# Side-chain swaps in a minibinder against a Micromonospora DUF7662 protein

The target is a DUF7662 domain-containing protein from Micromonospora.

Target sequence: MSKYDALRDHLRRRASEVWYTLDEVSELVPGGLPPSAYRYEAWWANGDQTHPHSRAWGAAGFTAHPDLARRAVRFMPKPRTSR

Starting binder sequence: SKELYKKGGELLNEFKEKAKKASSKKEVEKAAREFARKVVKLVKEKLGINVSEDDVFTGLEMRYFYEKGGNAEKLTKKDAEEIIEEAVSTALSQ

Co-folded model of the target and the binder:
Amino acid sequence: MSKYDALRDHLRRRASEVWYTLDEVSELVPGGLPPSAYRYEAWWANGDQTHPHSRAWGAAGFTAHPDLARRAVRFMPKPRTSR
Amino acid sequence: SKELYKKGGELLNEFKEKAKKASSKKEVEKAAREFARKVVKLVKEKLGINVSEDDVFTGLEMRYFYEKGGNAEKLTKKDAEEIIEEAVSTALSQ
């Protein structure tokens, strides 16, 4: 069980692209996002199996696309994952 | 505390020795996970705080692979202190 399971379950209820501030994502995750999520674009890398957060949004059918200058992230449905 | 950070630095040195001997990225990641588990245990023992093992792991991973270019010699005691402080701060903000 990962604290990111809540993010996975939330994203599974979404059908399309969504934008969140990093603070909004932090509120979705028990314990919040770590400072690394705010500091490193690499933290948001998709497909990295050593990252429980990447596994969580990937399992929900999404890729993450951060914009750390704006303190935001966009989650986009993967191809063949639709509404 | 001073003792917490001293022991944190010792744990980082253990990681550094294993990273220098590792023959693959997977071996380094295993060593980083071991560091994270020991830091969680250390912080619980010294402060009574439950920090996230995953947060500690990624704190080390980001520094080692992405800041230090995979060069264990560039990791210092300050890195261990920062990793621990960040994990504690996150845990306390909840």

All structures and binding changes described here are computational predictions, not experimental observations.

Step 1. M62D replaces a methionine in binder helix 3 that rests against target Y40, A42 and W43. The swap is predicted to be about neutral, and the starting design remains the incumbent. The binder shifts, and D62 meets target P34 and hydrogen-bonds to target W43. Binder E29 and S52 gain hydrogen bonds to target T50 and the target M1 backbone, respectively, while binder R33 approaches the like-charged target R55. Binder D55 loses target K3 and P34, and binder F57 loses target T50. The new polar contacts may roughly offset these losses.

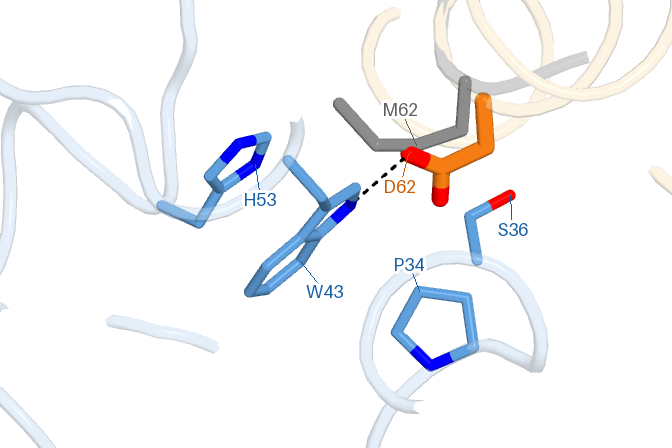
M62D with the old binder laid onto the new pose, showing the old side chain in gray, the new one in orange and target P34, S36, W43 and H53 in blue. Throughout, dashed lines are the polar contacts of just the one model drawn; the discussion ignores those that don't recur across predictions.

Step 2. T58D changes a helix 3 threonine that grazes target S36, W43, H51 and H53. The variant is predicted to bind worse and is dropped. Its placement on the target is uncertain, but a carboxylate may be costly to strip of water among these largely aromatic neighbors.

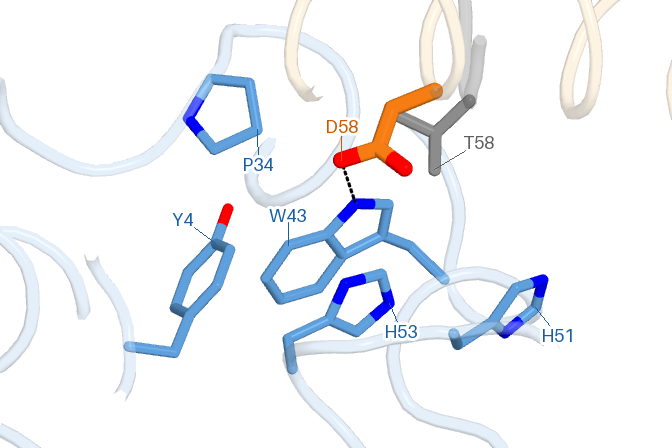
T58D with target Y4, P34, W43, H51 and H53.

Step 3. D54L+R63A+E67W alters three helix 3 residues. Binder D54 lies against target P52, binder R63 sits near the like-charged target R39, and binder E67 forms a salt bridge with R39 while touching and hydrogen-bonding to target Y40. Predicted binding is much weaker, and the incumbent stands. No reliable pose emerges. Losing the polar contacts of E67 is a plausible cause, although the three effects cannot be separated.

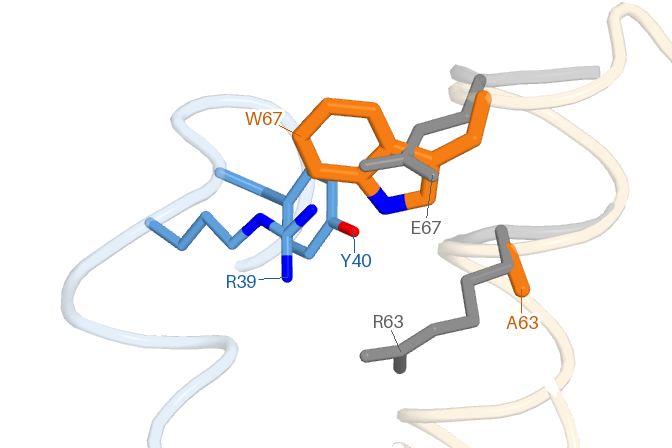
E67W and R63A with target R39 and Y40, the variant laid onto the earlier design's pose.

Step 4. M62I puts isoleucine in place of the helix 3 methionine that contacts target Y40, A42 and W43. The swap is predicted to be deleterious and is not kept. The modelled complex is too uncertain to assign contacts. Hydrophobicity alone seems insufficient here, perhaps because a side chain that branches next to the backbone cannot follow the aromatic surface as methionine does.

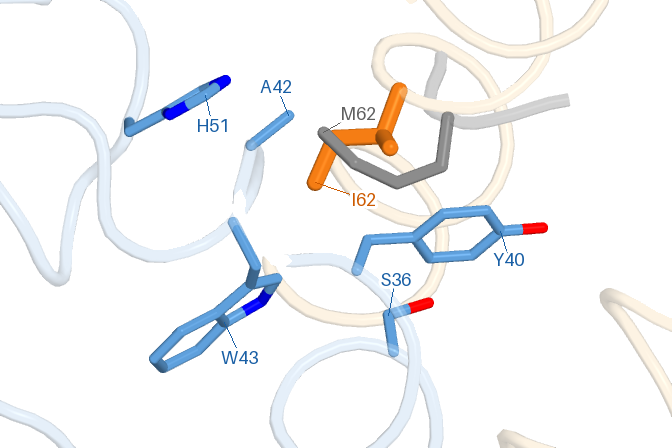
M62I with target S36, Y40, A42, W43 and H51.

Step 5. E86V replaces a helix 4 glutamate that leans on target P35 and forms a salt bridge with target R39. This variant is predicted to bind much worse and is discarded. It has no dependable pose. Valine lacks both the reach and the charge to pair with arginine, which probably accounts for part of the loss.

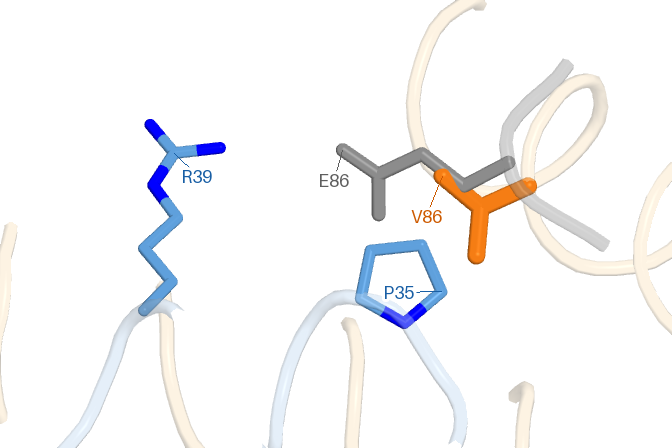
E86V with target P35 and R39.

Step 6. M62Y introduces an aromatic ring where the helix 3 methionine meets target Y40, A42 and W43. Predicted binding is weaker, so methionine stays. The variant cannot be placed with confidence. Although aromatic rings often pair well, a rigid tyrosine may be too bulky for the space beside Y40 and W43.

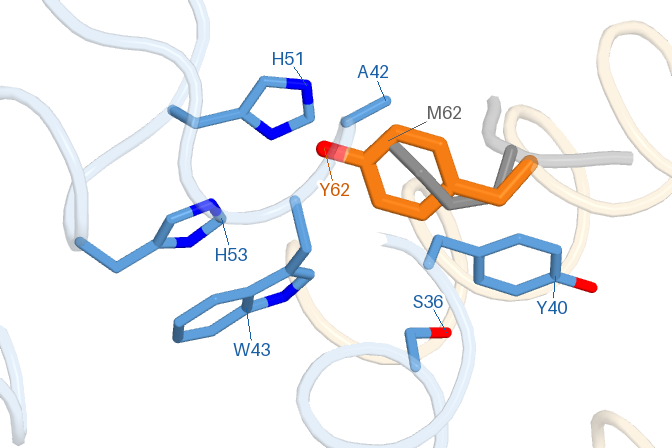
M62Y with target S36, Y40, A42, W43, H51 and H53.

Step 7. G59A adds a methyl group at a helix 3 position in marginal contact with target S36. The variant is predicted to bind better and becomes the incumbent. Binder A59 makes the same faint contact, so the contacts do not explain the gain. Alanine favors helices much more than glycine does, and it may steady the helix that carries most of the interface.

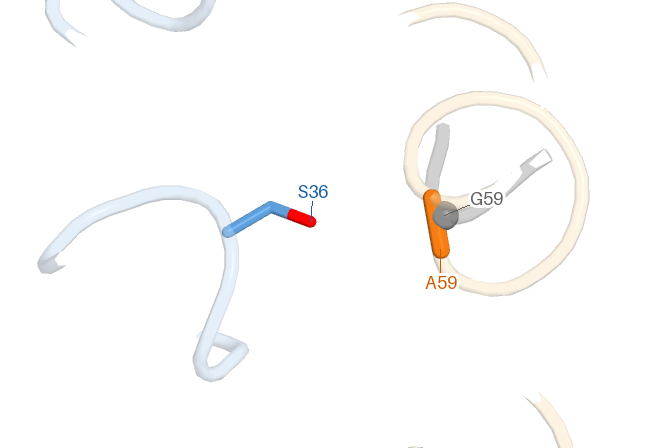
G59A with target S36.

Step 8. A59N+E61S+E82W spans two binder helices. In helix 3, A59 grazes target S36, and E61 rests against and hydrogen-bonds to target H51 near the like-charged target D48. In helix 4, E82 just reaches target R39. The combination is predicted to be strongly deleterious and is set aside. Its binding geometry is unresolved. Loss of the H51 contact or the low helix propensity of asparagine could contribute, but no swap can be singled out.

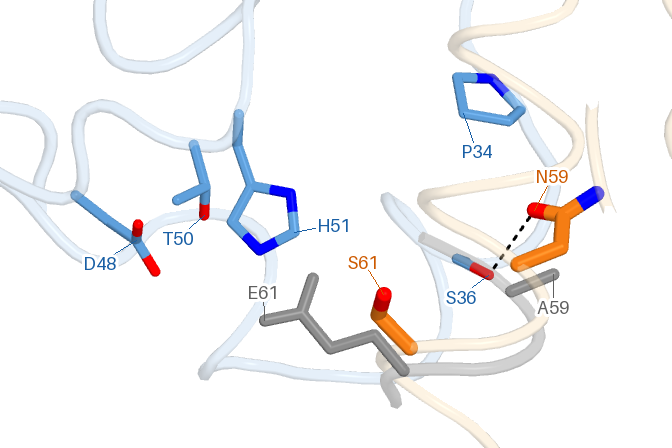
E61S and A59N with target P34, S36, D48, T50 and H51.

Step 9. T90L changes a helix 4 threonine that skims target K3 and the target stretch from G31 to P35. The variant is predicted to bind worse, leaving the incumbent in place. Binder L90 now lies against target P34, and binder D55 loses its contact with that proline. Binder E86 gains a hydrogen bond to target S36 but gives up its salt bridge with target R39. The larger leucine appears to make its contact at the expense of more useful ones.

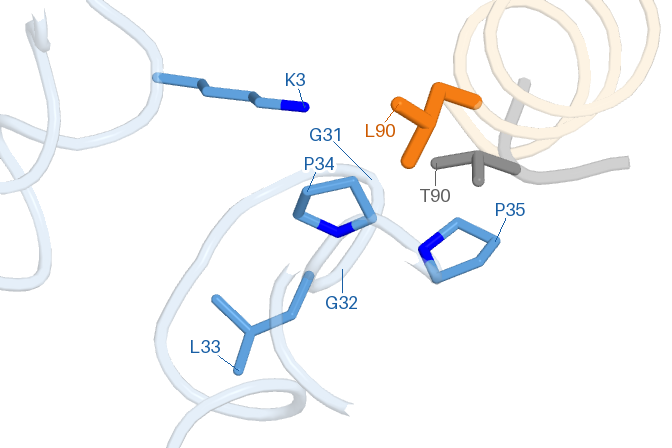
T90L with target K3, G31, G32, L33, P34 and P35.

Step 10. R63V replaces the helix 3 arginine that sits close to target R39, another positive charge. Predicted binding is much weaker, and arginine is retained. No trustworthy pose is available to explain why removing an apparent repulsion costs so much. Binder R63 may help position nearby binder glutamates, or valine may suit this helix poorly.

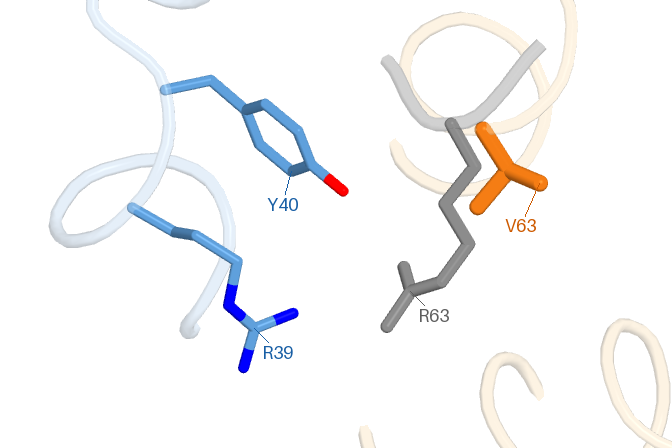
R63V with target R39 and Y40.

Step 11. E86T substitutes a small polar residue for the helix 4 glutamate that contacts target P35 and pairs with target R39. The swap is predicted to be strongly deleterious and is rejected. The new contacts are uncertain. Threonine resembles valine in shape and fares similarly, suggesting that a hydroxyl is no substitute for a long, negatively charged side chain.

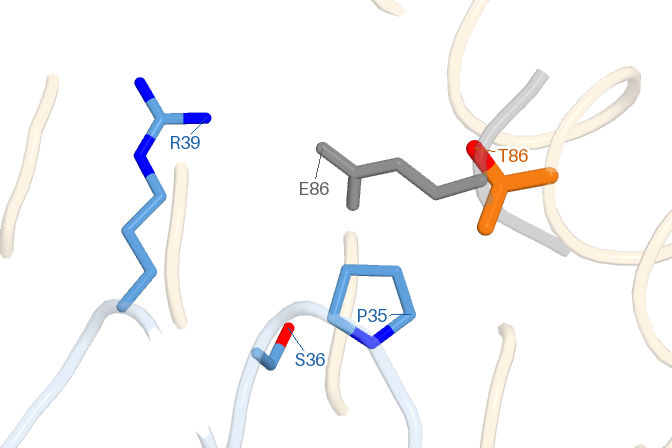
E86T with target P35, S36 and R39.

Step 12. M62H places histidine where the helix 3 methionine lies across target Y40, A42 and W43. The variant is predicted to bind much worse and is not carried forward. It yields no well-defined complex. Polarity alone is an unlikely cause, since aspartate is tolerated in a shifted pose. A rigid ring may fit badly, as suspected for tyrosine, without finding compensating contacts.

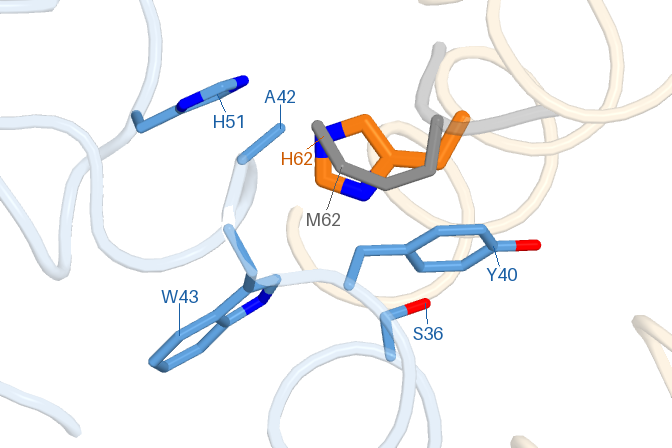
M62H with target S36, Y40, A42, W43 and H51.

Step 13. D55E lengthens a helix 3 aspartate that, in the incumbent, forms a salt bridge with target K3, hydrogen-bonds to target Y4 and touches target P34. Predicted binding is much stronger, and the variant, which retains G59A, becomes the incumbent. Binder E55 keeps the K3 and P34 contacts but not the Y4 hydrogen bond, so no new partner accounts for the gain. The extra methylene may allow a more relaxed fit against P34, and glutamate also favors a helix more than aspartate does.

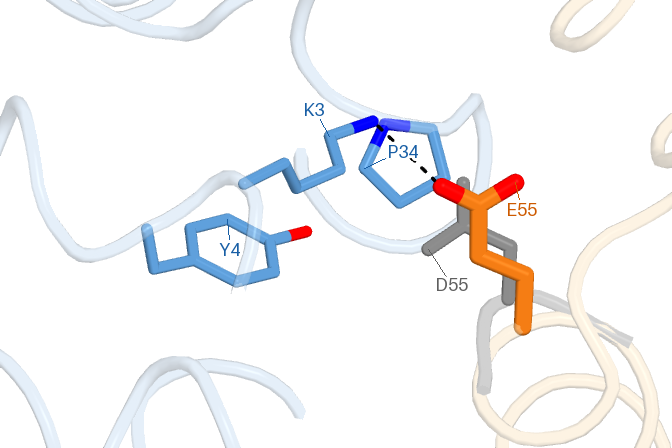
D55E with target K3, Y4 and P34.

Step 14. E29T+E61N+E67Q neutralizes three binder glutamates. E29 in helix 2 brushes target T50. In helix 3, E61 contacts and hydrogen-bonds to target H51 near target D48, while E67 pairs with target R39 and hydrogen-bonds to target Y40. Together the swaps are predicted to be strongly deleterious, and none is kept. The pose is unreliable. Glutamine cannot form the R39 salt bridge and asparagine may fall short of H51, but the share of each swap is unknown.

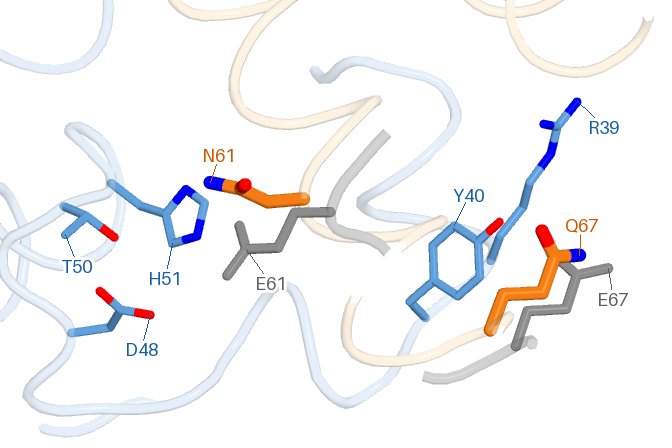
E61N and E67Q with target R39, Y40, D48, T50 and H51.

Step 15. S52D+E85R+S93N alters three peripheral binder residues. S52 in a loop and E85 in helix 4 have no persistent contact with the target, and S93 in helix 4 grazes target G31. The variant is predicted to bind better, so all three swaps join the incumbent. Binder D52 lightly contacts target K3, binder N93 still grazes G31, and binder R85 finds no lasting partner, while binder E55 loses its salt bridge with K3. These contacts do not clearly explain the gain, which may reflect altered charge distribution or binder stability and cannot be credited to one swap.

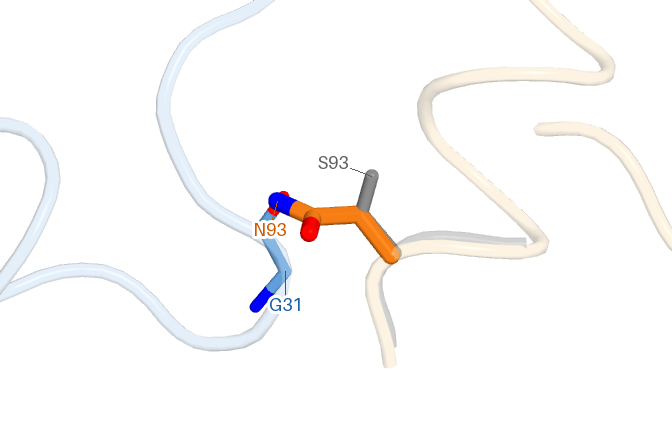
S93N with target G31.

Step 16. E55M+E67R+E86A replaces three binder glutamates. In helix 3, E55 rests on target P34, and E67 pairs with target R39 and hydrogen-bonds to target Y40. In helix 4, E86 touches target P35 and also pairs with R39. Predicted binding is much weaker, and the incumbent is unchanged. The variant has no credible placement. Removing both acidic partners of R39 while adding a positive charge nearby is a likely cause, though the swaps are not tested separately.

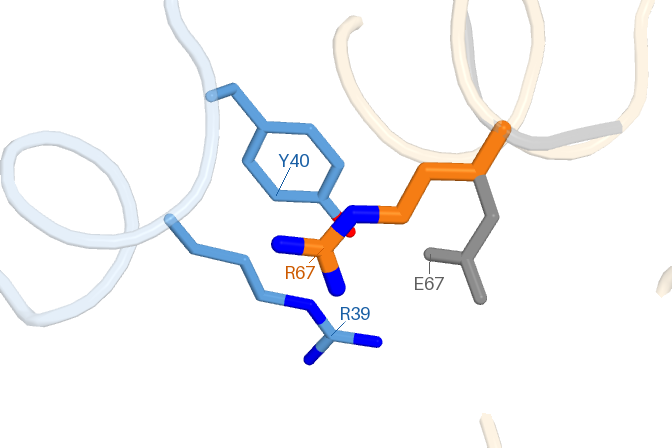
E67R with target R39 and Y40, the variant laid onto the earlier design's pose.

The best design overall is the incumbent from step 15, which carries S52D+D55E+G59A+E85R+S93N. It is predicted to bind much better than the starting design, and its interface is modelled with confidence.

Final binder sequence: SKELYKKGGELLNEFKEKAKKASSKKEVEKAAREFARKVVKLVKEKLGINVDEDEVFTALEMRYFYEKGGNAEKLTKKDAEEIIREAVSTALNQ

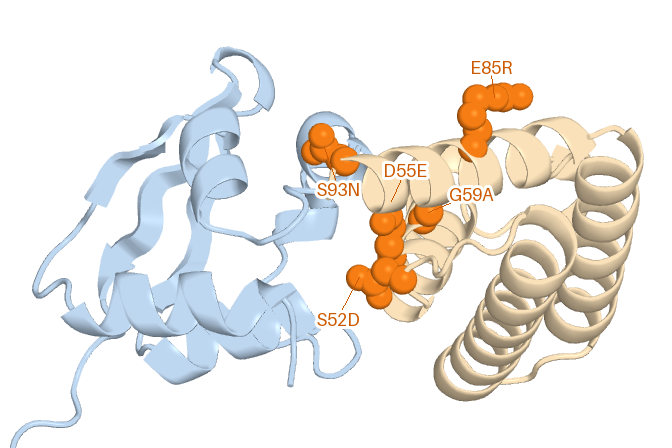
The final complex, with the target in pale blue, the binder in pale orange and side chains that differ from the start as orange spheres.

Against this target, the predictions favor a binder that brings acidic side chains to target R39 and a flexible hydrophobic one to target Y40, A42 and W43. Binder E67 and E86 supply the charges, with direct evidence for E86 and only combined swaps supporting E67. Binder M62 covers the hydrophobic patch, joined by binder Y66 at A42. Binder D54, F57 and E61 extend the interface to target P52, T50 and H51, respectively, although none is tested alone. The predictions also favor glutamate over aspartate at binder position 55, against target P34, and alanine over glycine at binder position 59. The peripheral binder residues D52, R85 and N93 are favored as a set.

On the binder, the predictions disfavor short, uncharged residues at position 86, aspartate at 58 and leucine at 90. They also disfavor valine in place of R63, even though that arginine sits beside a like charge. At position 62 they favor keeping methionine, tolerate aspartate with a shifted pose, and argue against isoleucine, tyrosine and histidine.